# Mutating a nanobody against a Haladaptatus DUF7344 protein

A phenylalanine in a loop marks the binding site on this DUF7344 domain-containing protein from Haladaptatus. Beside it, helices present a mixture of hydrophobic and acidic side chains.

Target sequence: MDHGLPLSRSFDVLSHYRRRLVLYHLLETFDGAVHHDALAEIIVNETDGMEVTAETHDRAMTSLRHVHFPKLADAGLIESGREENTVRLRTLPTMVERLLDLSSDYEMGTPSRR

Starting nanobody: QLQLVESGGGLVQPGGSLRLSCEASGFSFLINAMAWYRQAPGKQRELVAFIVFGGETKYADSVKGRFTISRDNAKNTVYLQMNSLRPEDTAIYYCAKLDLSGSSPEADYWGKGTPVTVSS

Predicted structure:
Amino acid sequence: MDHGLPLSRSFDVLSHYRRRLVLYHLLETFDGAVHHDALAEIIVNETDGMEVTAETHDRAMTSLRHVHFPKLADAGLIESGREENTVRLRTLPTMVERLLDLSSDYEMGTPSRR
Amino acid sequence: QLQLVESGGGLVQPGGSLRLSCEASGFSFLINAMAWYRQAPGKQRELVAFIVFGGETKYADSVKGRFTISRDNAKNTVYLQMNSLRPEDTAIYYCAKLDLSGSSPEADYWGKGTPVTVSS
């Protein structure tokens, strides 16, 4: 049911770059479910100055599990997948879609800014 | 008001080419996956190709190497370039907004379709 997420909640859930990265990756995935490890790898790869190591991967995983997944799930944007340690995208509310359309155009559609 | 308007269909000889266009409005085009389906007479509608946010594509086996899906996000338009057409490609072709959140792709919304006939 697309009830729409209140505007303030939409801005809050989308305010952090890492939460937007999670949503972008889920939107890019053909089958809609992604393992937590893959998302942690995305965060490490997309964070300036962060080397890809077991330690940085573990820190990204901790932030996903304890901060970002709960915020995304509380907003109704993701849920646990069928397999352990996976998440999948829920049908996005219209306001969230519009905000992601705008944010992705700004931060993903301009390669020189990456 | 969500709309998908297909164009570019027609009659073409075997071996020929057509380019279908689908102009979208009324929804967030950039982040949504877009697809082409087709329905031959007496058959179920089948997925032909889709393109996801970020530009990656997937094709039905029957069209791989012959058809190319693409999108122009500035024009809110998705295309299907169909080369080396065969009589079995005869169908009504539908543009669709695709939902990938489930275990398999499902269309949320369909255009009215554009007919393609491949015949001598």
């Amino acid at each position: 049911m697309d009830h729409g997420l209140p505007l303030s909640r939409s801005f809050d859930v989308l305010s952090h770059y890492r939460r937007r990265l999670v949503l972008y990756h889920l939107l890019e995935t053909f089958d809609g479910a992604v393992h937590h490890d893959a998302l942690a790898e995305i965060i490490v790869n997309e964070t300036d100055g962060m080397e890809v190591t077991a330690e940085t991967h573990d820190r990204a995983m901790t932030s996903l599990r304890h901060v970002h997944f709960p915020k995304l799930a509380d907003a109704g944007l993701i849920e646990s997948g069928r397999e352990e340690n996976t998440v999948r995208l829920r049908t996005l509310p219209t306001m969230v879609e519009r905000l992601l359309d705008l944010s992705s155009d700004y931060e993903m559609g301009t390669p020189s800014r990456r | 008001q969500l709309q998908l308007v297909e164009s570019g269909g027609g009659l073409v000889q075997p071996g020929g080419s057509l380019r279908l266009s689908c102009e979208a409005s009324g929804f967030s085009f950039l982040i949504n996956a877009m697809a082409w389906y087709r329905q031959a007479p007496g058959k179920q509608r089948e997925l032909v190709a889709f393109i996801v946010f970020g530009g990656e594509t997937k094709y039905a086996d029957s069209v791989k190497g012959r058809f190319t899906i693409s999108r122009d996000n500035a024009k809110n338009t998705v295309y299907l370039q169909m080369n080396s057409l065969r009589p079995e490609d005869t169908a009504i072709y539908y543009c669709a907004k695709l939902d990938l959140s489930g275990s398999s792709p499902e269309a949320d919304y369909w255009g009215k379709g554009t007919p393609v006939t491949v015949s001598s």

Every structure here is a computed model of the two proteins together, so the outcomes are predictions, not measurements. Each mutant is made from, and compared with, the best so far, called the working design. Numbering runs sequentially along each chain rather than following an antibody scheme.

## K97→N

What if the binder's CDR3 lysine becomes a shorter, neutral asparagine?

Prediction: K97→N comes out behind. The lysine has no lasting contact with the target, yet the mutant cannot be placed reliably, so any role it has is probably indirect.

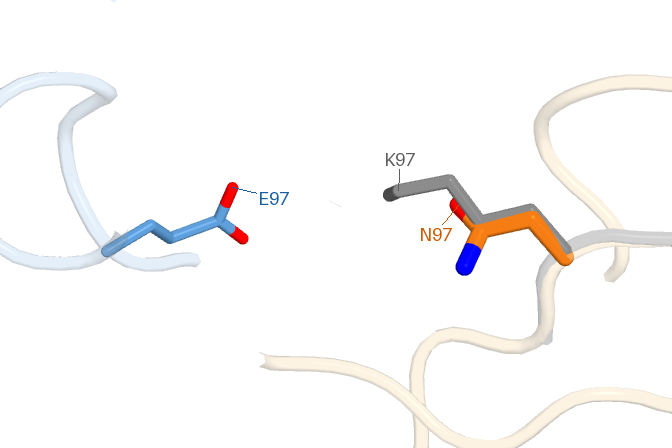
K97→N overlaid on the earlier pose near target E97, with the old side chain gray, the new one orange and target residues blue. Only one of the repeated predictions is pictured each time, with dashes for its possible hydrogen bonds; only those that persist from model to model count as bonds in the text.

## S28→T

Does an extra methyl group matter in CDR1?

Prediction: With S28→T, predicted affinity decreases. Serine rests against target helix residues E97 and D101, while threonine leaves the binding orientation uncertain. A branched side chain may fit poorly there.

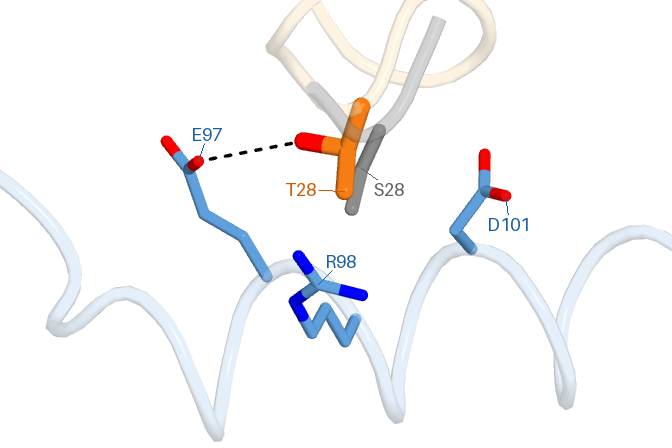
S28→T with target E97, R98 and D101.

## L30→R

How does arginine compare with leucine in CDR1?

Prediction: L30→R brings a large predicted gain and enters the working design. Leucine lies against target D101 and D105, with a backbone hydrogen bond to D101. Arginine keeps the D105 contact and forms a salt bridge with D101, suggesting that positive charge suits this acidic patch.

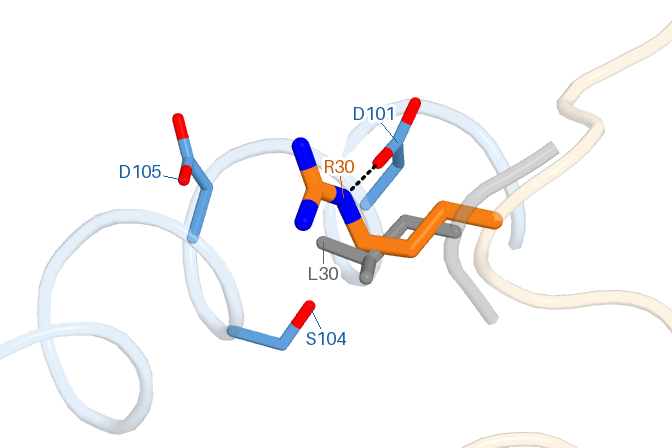
L30→R with target D101, S104 and D105.

## F53→R

Can arginine replace this CDR2 phenylalanine?

Prediction: F53→R is predicted to impair binding severely. The ring nestles among target Y24, L27, E28, S104 and M108, whereas the mutant finds no convincing placement. This largely hydrophobic patch probably accommodates a charge poorly.

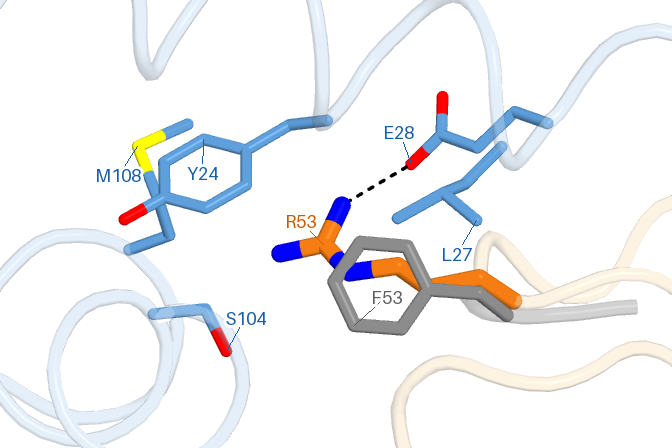
F53→R with target Y24, L27, E28, S104 and M108.

## I31→V

What does trimming a carbon from the CDR1 isoleucine do?

Prediction: I31→V leaves predicted affinity about level and is not kept. Valine retains isoleucine's contacts with target E97, L100 and D101 and adds L27. Either branched hydrophobic residue seems to serve.

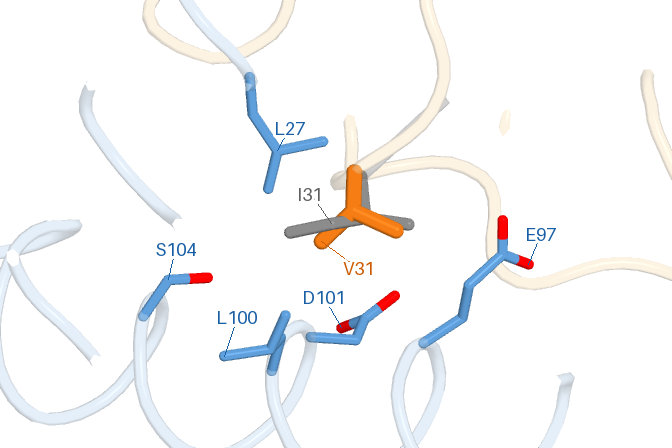
I31→V with target L27, E97, L100, D101 and S104.

## F53→G

What happens without a side chain at binder position 53?

Prediction: The modelled interface deteriorates sharply with F53→G. Glycine has nothing to put between target Y24, L27, M108 and their neighbours, and the complex becomes uncertain. Lost ring packing could explain both this result and the arginine one.

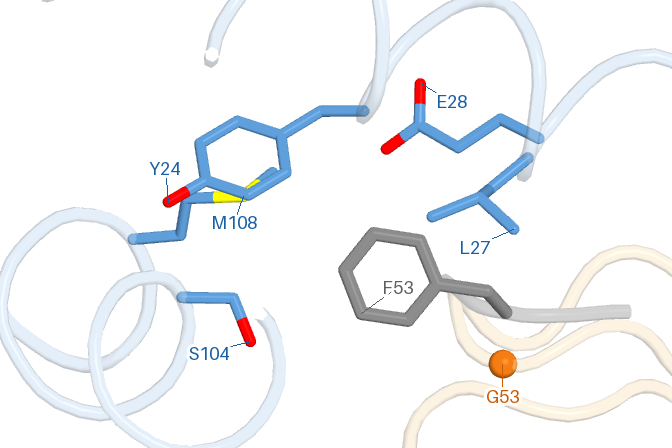
F53→G overlaid on the earlier pose, with target Y24, L27, E28, S104 and M108.

## S28→D

How does an acidic residue fare in CDR1?

Prediction: S28→D gives a large predicted loss. Serine touches target E97 in the working design, but aspartate yields no dependable arrangement. Repulsion from target E97 and nearby D101 may compound the crowding suspected with threonine.

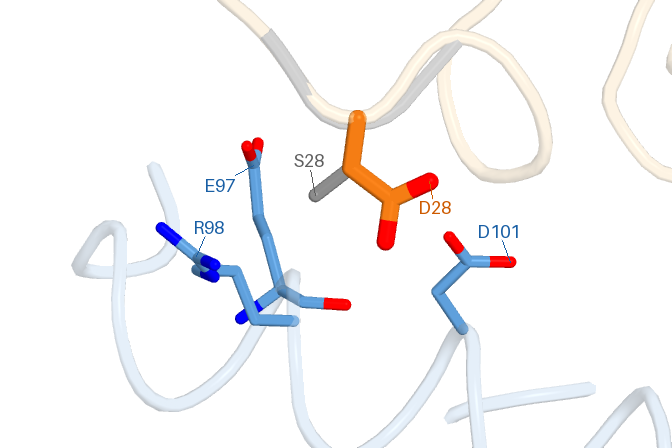
S28→D overlaid on the earlier pose, with target E97, R98 and D101.

## K58→I

What if the CDR2 lysine turns hydrophobic?

Prediction: K58→I comes out far behind. Lysine leans on the target's loop phenylalanine, F30, while the mutant has no well-defined position. A long, flexible chain may follow that ring in a way branched isoleucine cannot.

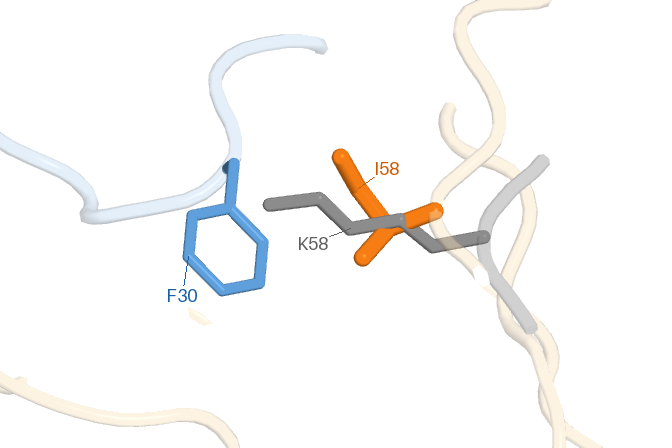
K58→I with target F30.

## N32→S

Does a smaller polar residue in CDR1 make a difference?

Prediction: Predicted affinity increases with N32→S, which is carried forward. Asparagine only grazes target E97, and serine makes no persistent contact. However, binder R30 gains a backbone hydrogen bond to target D101, so the smaller residue may let the loop settle more favorably.

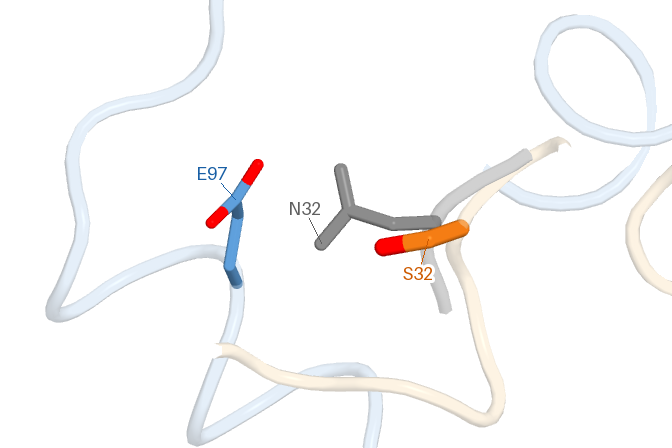
N32→S with target E97.

## V52→I

What does one more carbon do to this CDR2 valine?

Prediction: V52→I causes a steep predicted loss. Valine sits against target E28 and F30, and isoleucine touches both plus T29. The contacts alone do not explain the loss, though the added bulk may displace neighbouring residues.

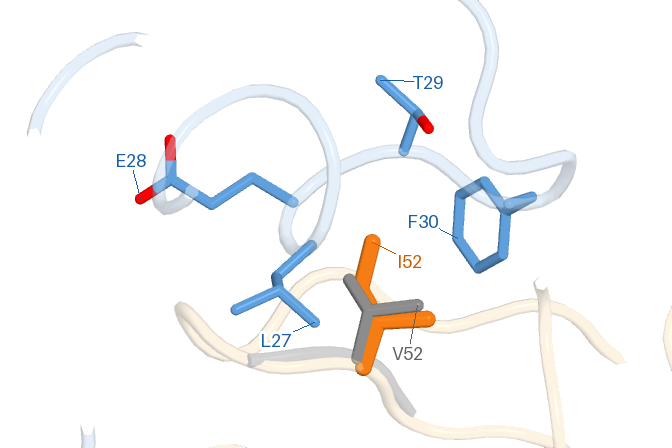
V52→I with target L27, E28, T29 and F30.

## P105→M

Can methionine stand in for the CDR3 proline?

Prediction: With P105→M, the modelled interface deteriorates greatly. Both residues merely brush target F30, so contacts offer no explanation. Proline's rigidity may help shape the binder's loop.

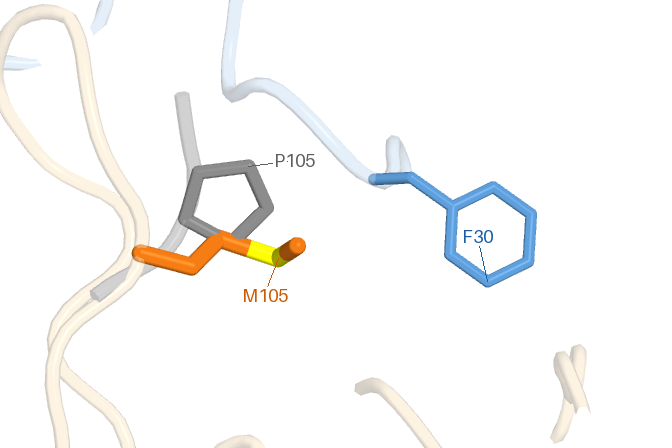
P105→M with target F30.

## E56→K

What follows from reversing a charge in CDR2?

Prediction: E56→K is predicted to improve binding and joins the working design. Glutamate and lysine both rest on target F30, and no new salt bridge appears. Lysine may better complement the negative charge of nearby target residues such as E28.

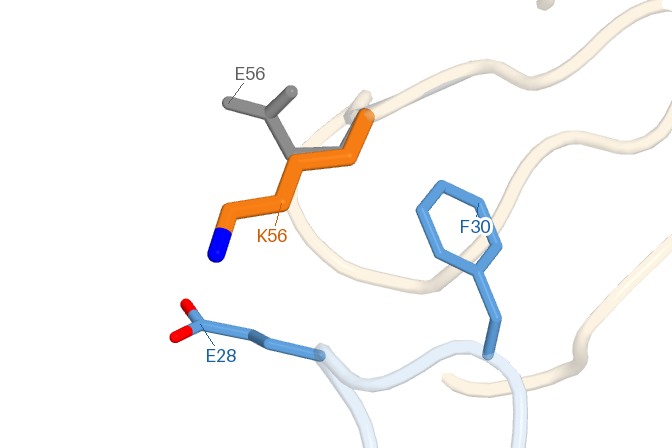
E56→K with target E28 and F30.

## V52→L

How does leucine fare at binder position 52?

Prediction: V52→L falls far behind in the prediction. Valine's fit against target E28 and F30 gives way to an unresolved binding mode. Leucine and isoleucine branch differently but are both larger than valine, which points to a size limit.

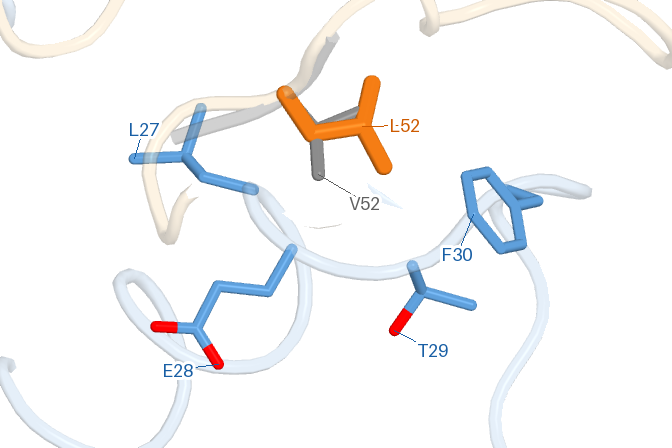
V52→L with target L27, E28, T29 and F30.

## G102→S

What if this CDR3 glycine acquires a small side chain?

Prediction: G102→S makes no appreciable predicted difference, and glycine stays. Either residue only skims target D31 and R88, consistent with a position at the rim of the interface.

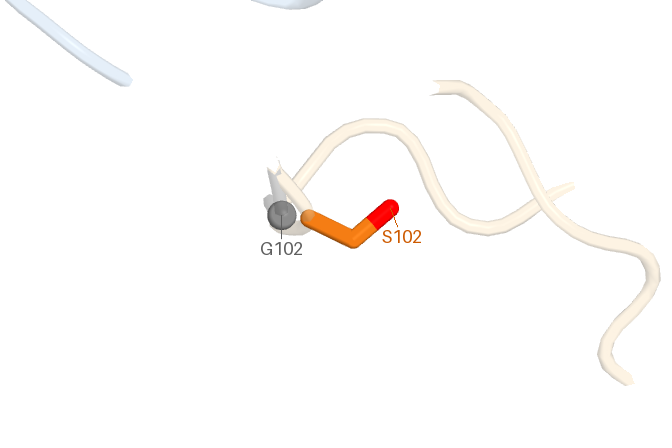
G102→S, with no target residue near enough to draw.

## F53→G, with S32 and K56

How does glycine at binder position 53 fare in the current working design?

Prediction: F53→G again produces a large predicted loss. The ring's contacts with target Y24, L27, E28, S104 and M108 go, and no trustworthy complex emerges. The intervening mutations apparently cannot compensate.

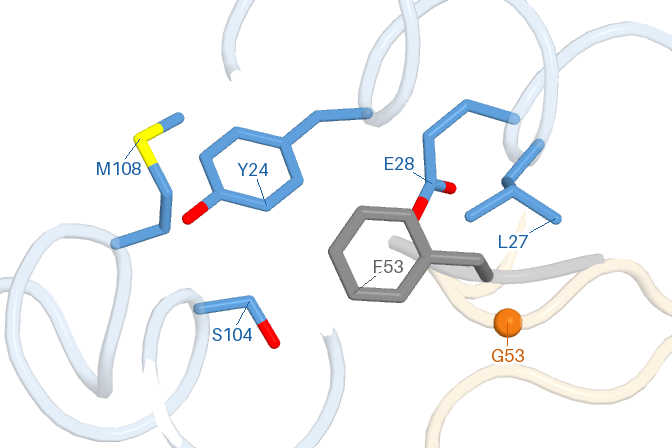
F53→G with target Y24, L27, E28, S104 and M108.

## F50→L

Does CDR2 position 50 need to be aromatic?

Prediction: F50→L comes out roughly even, so phenylalanine remains. Leucine lies against target F30 just as the ring does, suggesting that hydrophobic contact is enough here.

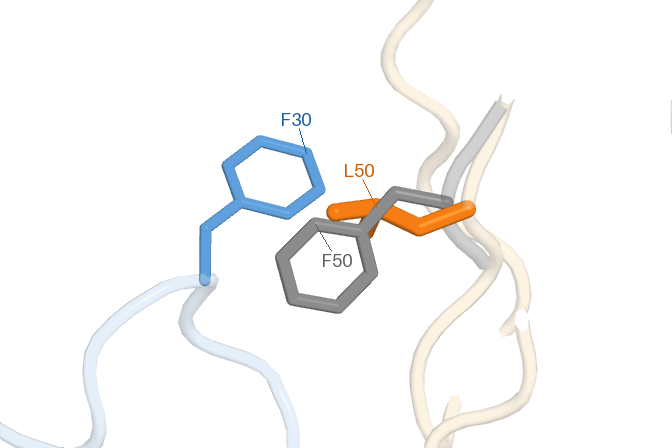
F50→L with target F30.

## K97→I

What does a hydrophobic residue do at CDR3 position 97?

Prediction: Predicted affinity decreases sharply with K97→I. Lysine has no stable partner on the target, yet isoleucine, like asparagine, leaves the binder's placement in doubt. Contacts do not account for this, and the lysine may instead support the conformation of CDR3.

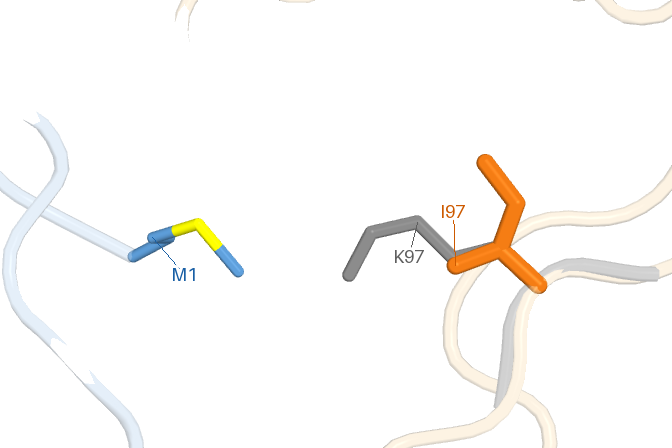
K97→I overlaid on the earlier pose, with target M1.

## L30→R, N32→S and E56→K together

The best design overall carries these three mutations. It comes out far ahead of the start in the prediction, and its interface is modelled with confidence.

Final nanobody: QLQLVESGGGLVQPGGSLRLSCEASGFSFRISAMAWYRQAPGKQRELVAFIVFGGKTKYADSVKGRFTISRDNAKNTVYLQMNSLRPEDTAIYYCAKLDLSGSSPEADYWGKGTPVTVSS

In this model, binder R30 contacts target D105 and makes a backbone hydrogen bond to D101, although the earlier salt bridge is not evident. In CDR3, D99 and S101 hydrogen-bond to target T91, and S101 also touches target R90.

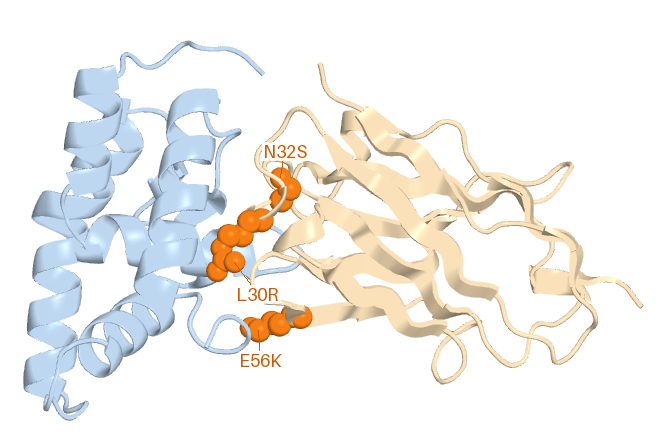
The final complex, with the target pale blue, the binder pale orange and side chains differing from the start as orange spheres.

## What does this target want from a binder?

Against the target's helices, the predictions favor phenylalanine at binder position 53, arginine at 30 facing the acidic patch, a small serine at 28, and isoleucine or valine at 31. Around target F30, they favor a compact valine at binder position 52, phenylalanine or leucine at 50, and lysines at 56 and 58. Binder S32, K97 and P105 are preferred despite little direct contact, perhaps for loop shape.

The predictions argue against removing the binder's ring at 53, enlarging 52, putting branching or negative charge at 28, using isoleucine at 58, and assuming that a residue with little target contact is free to change.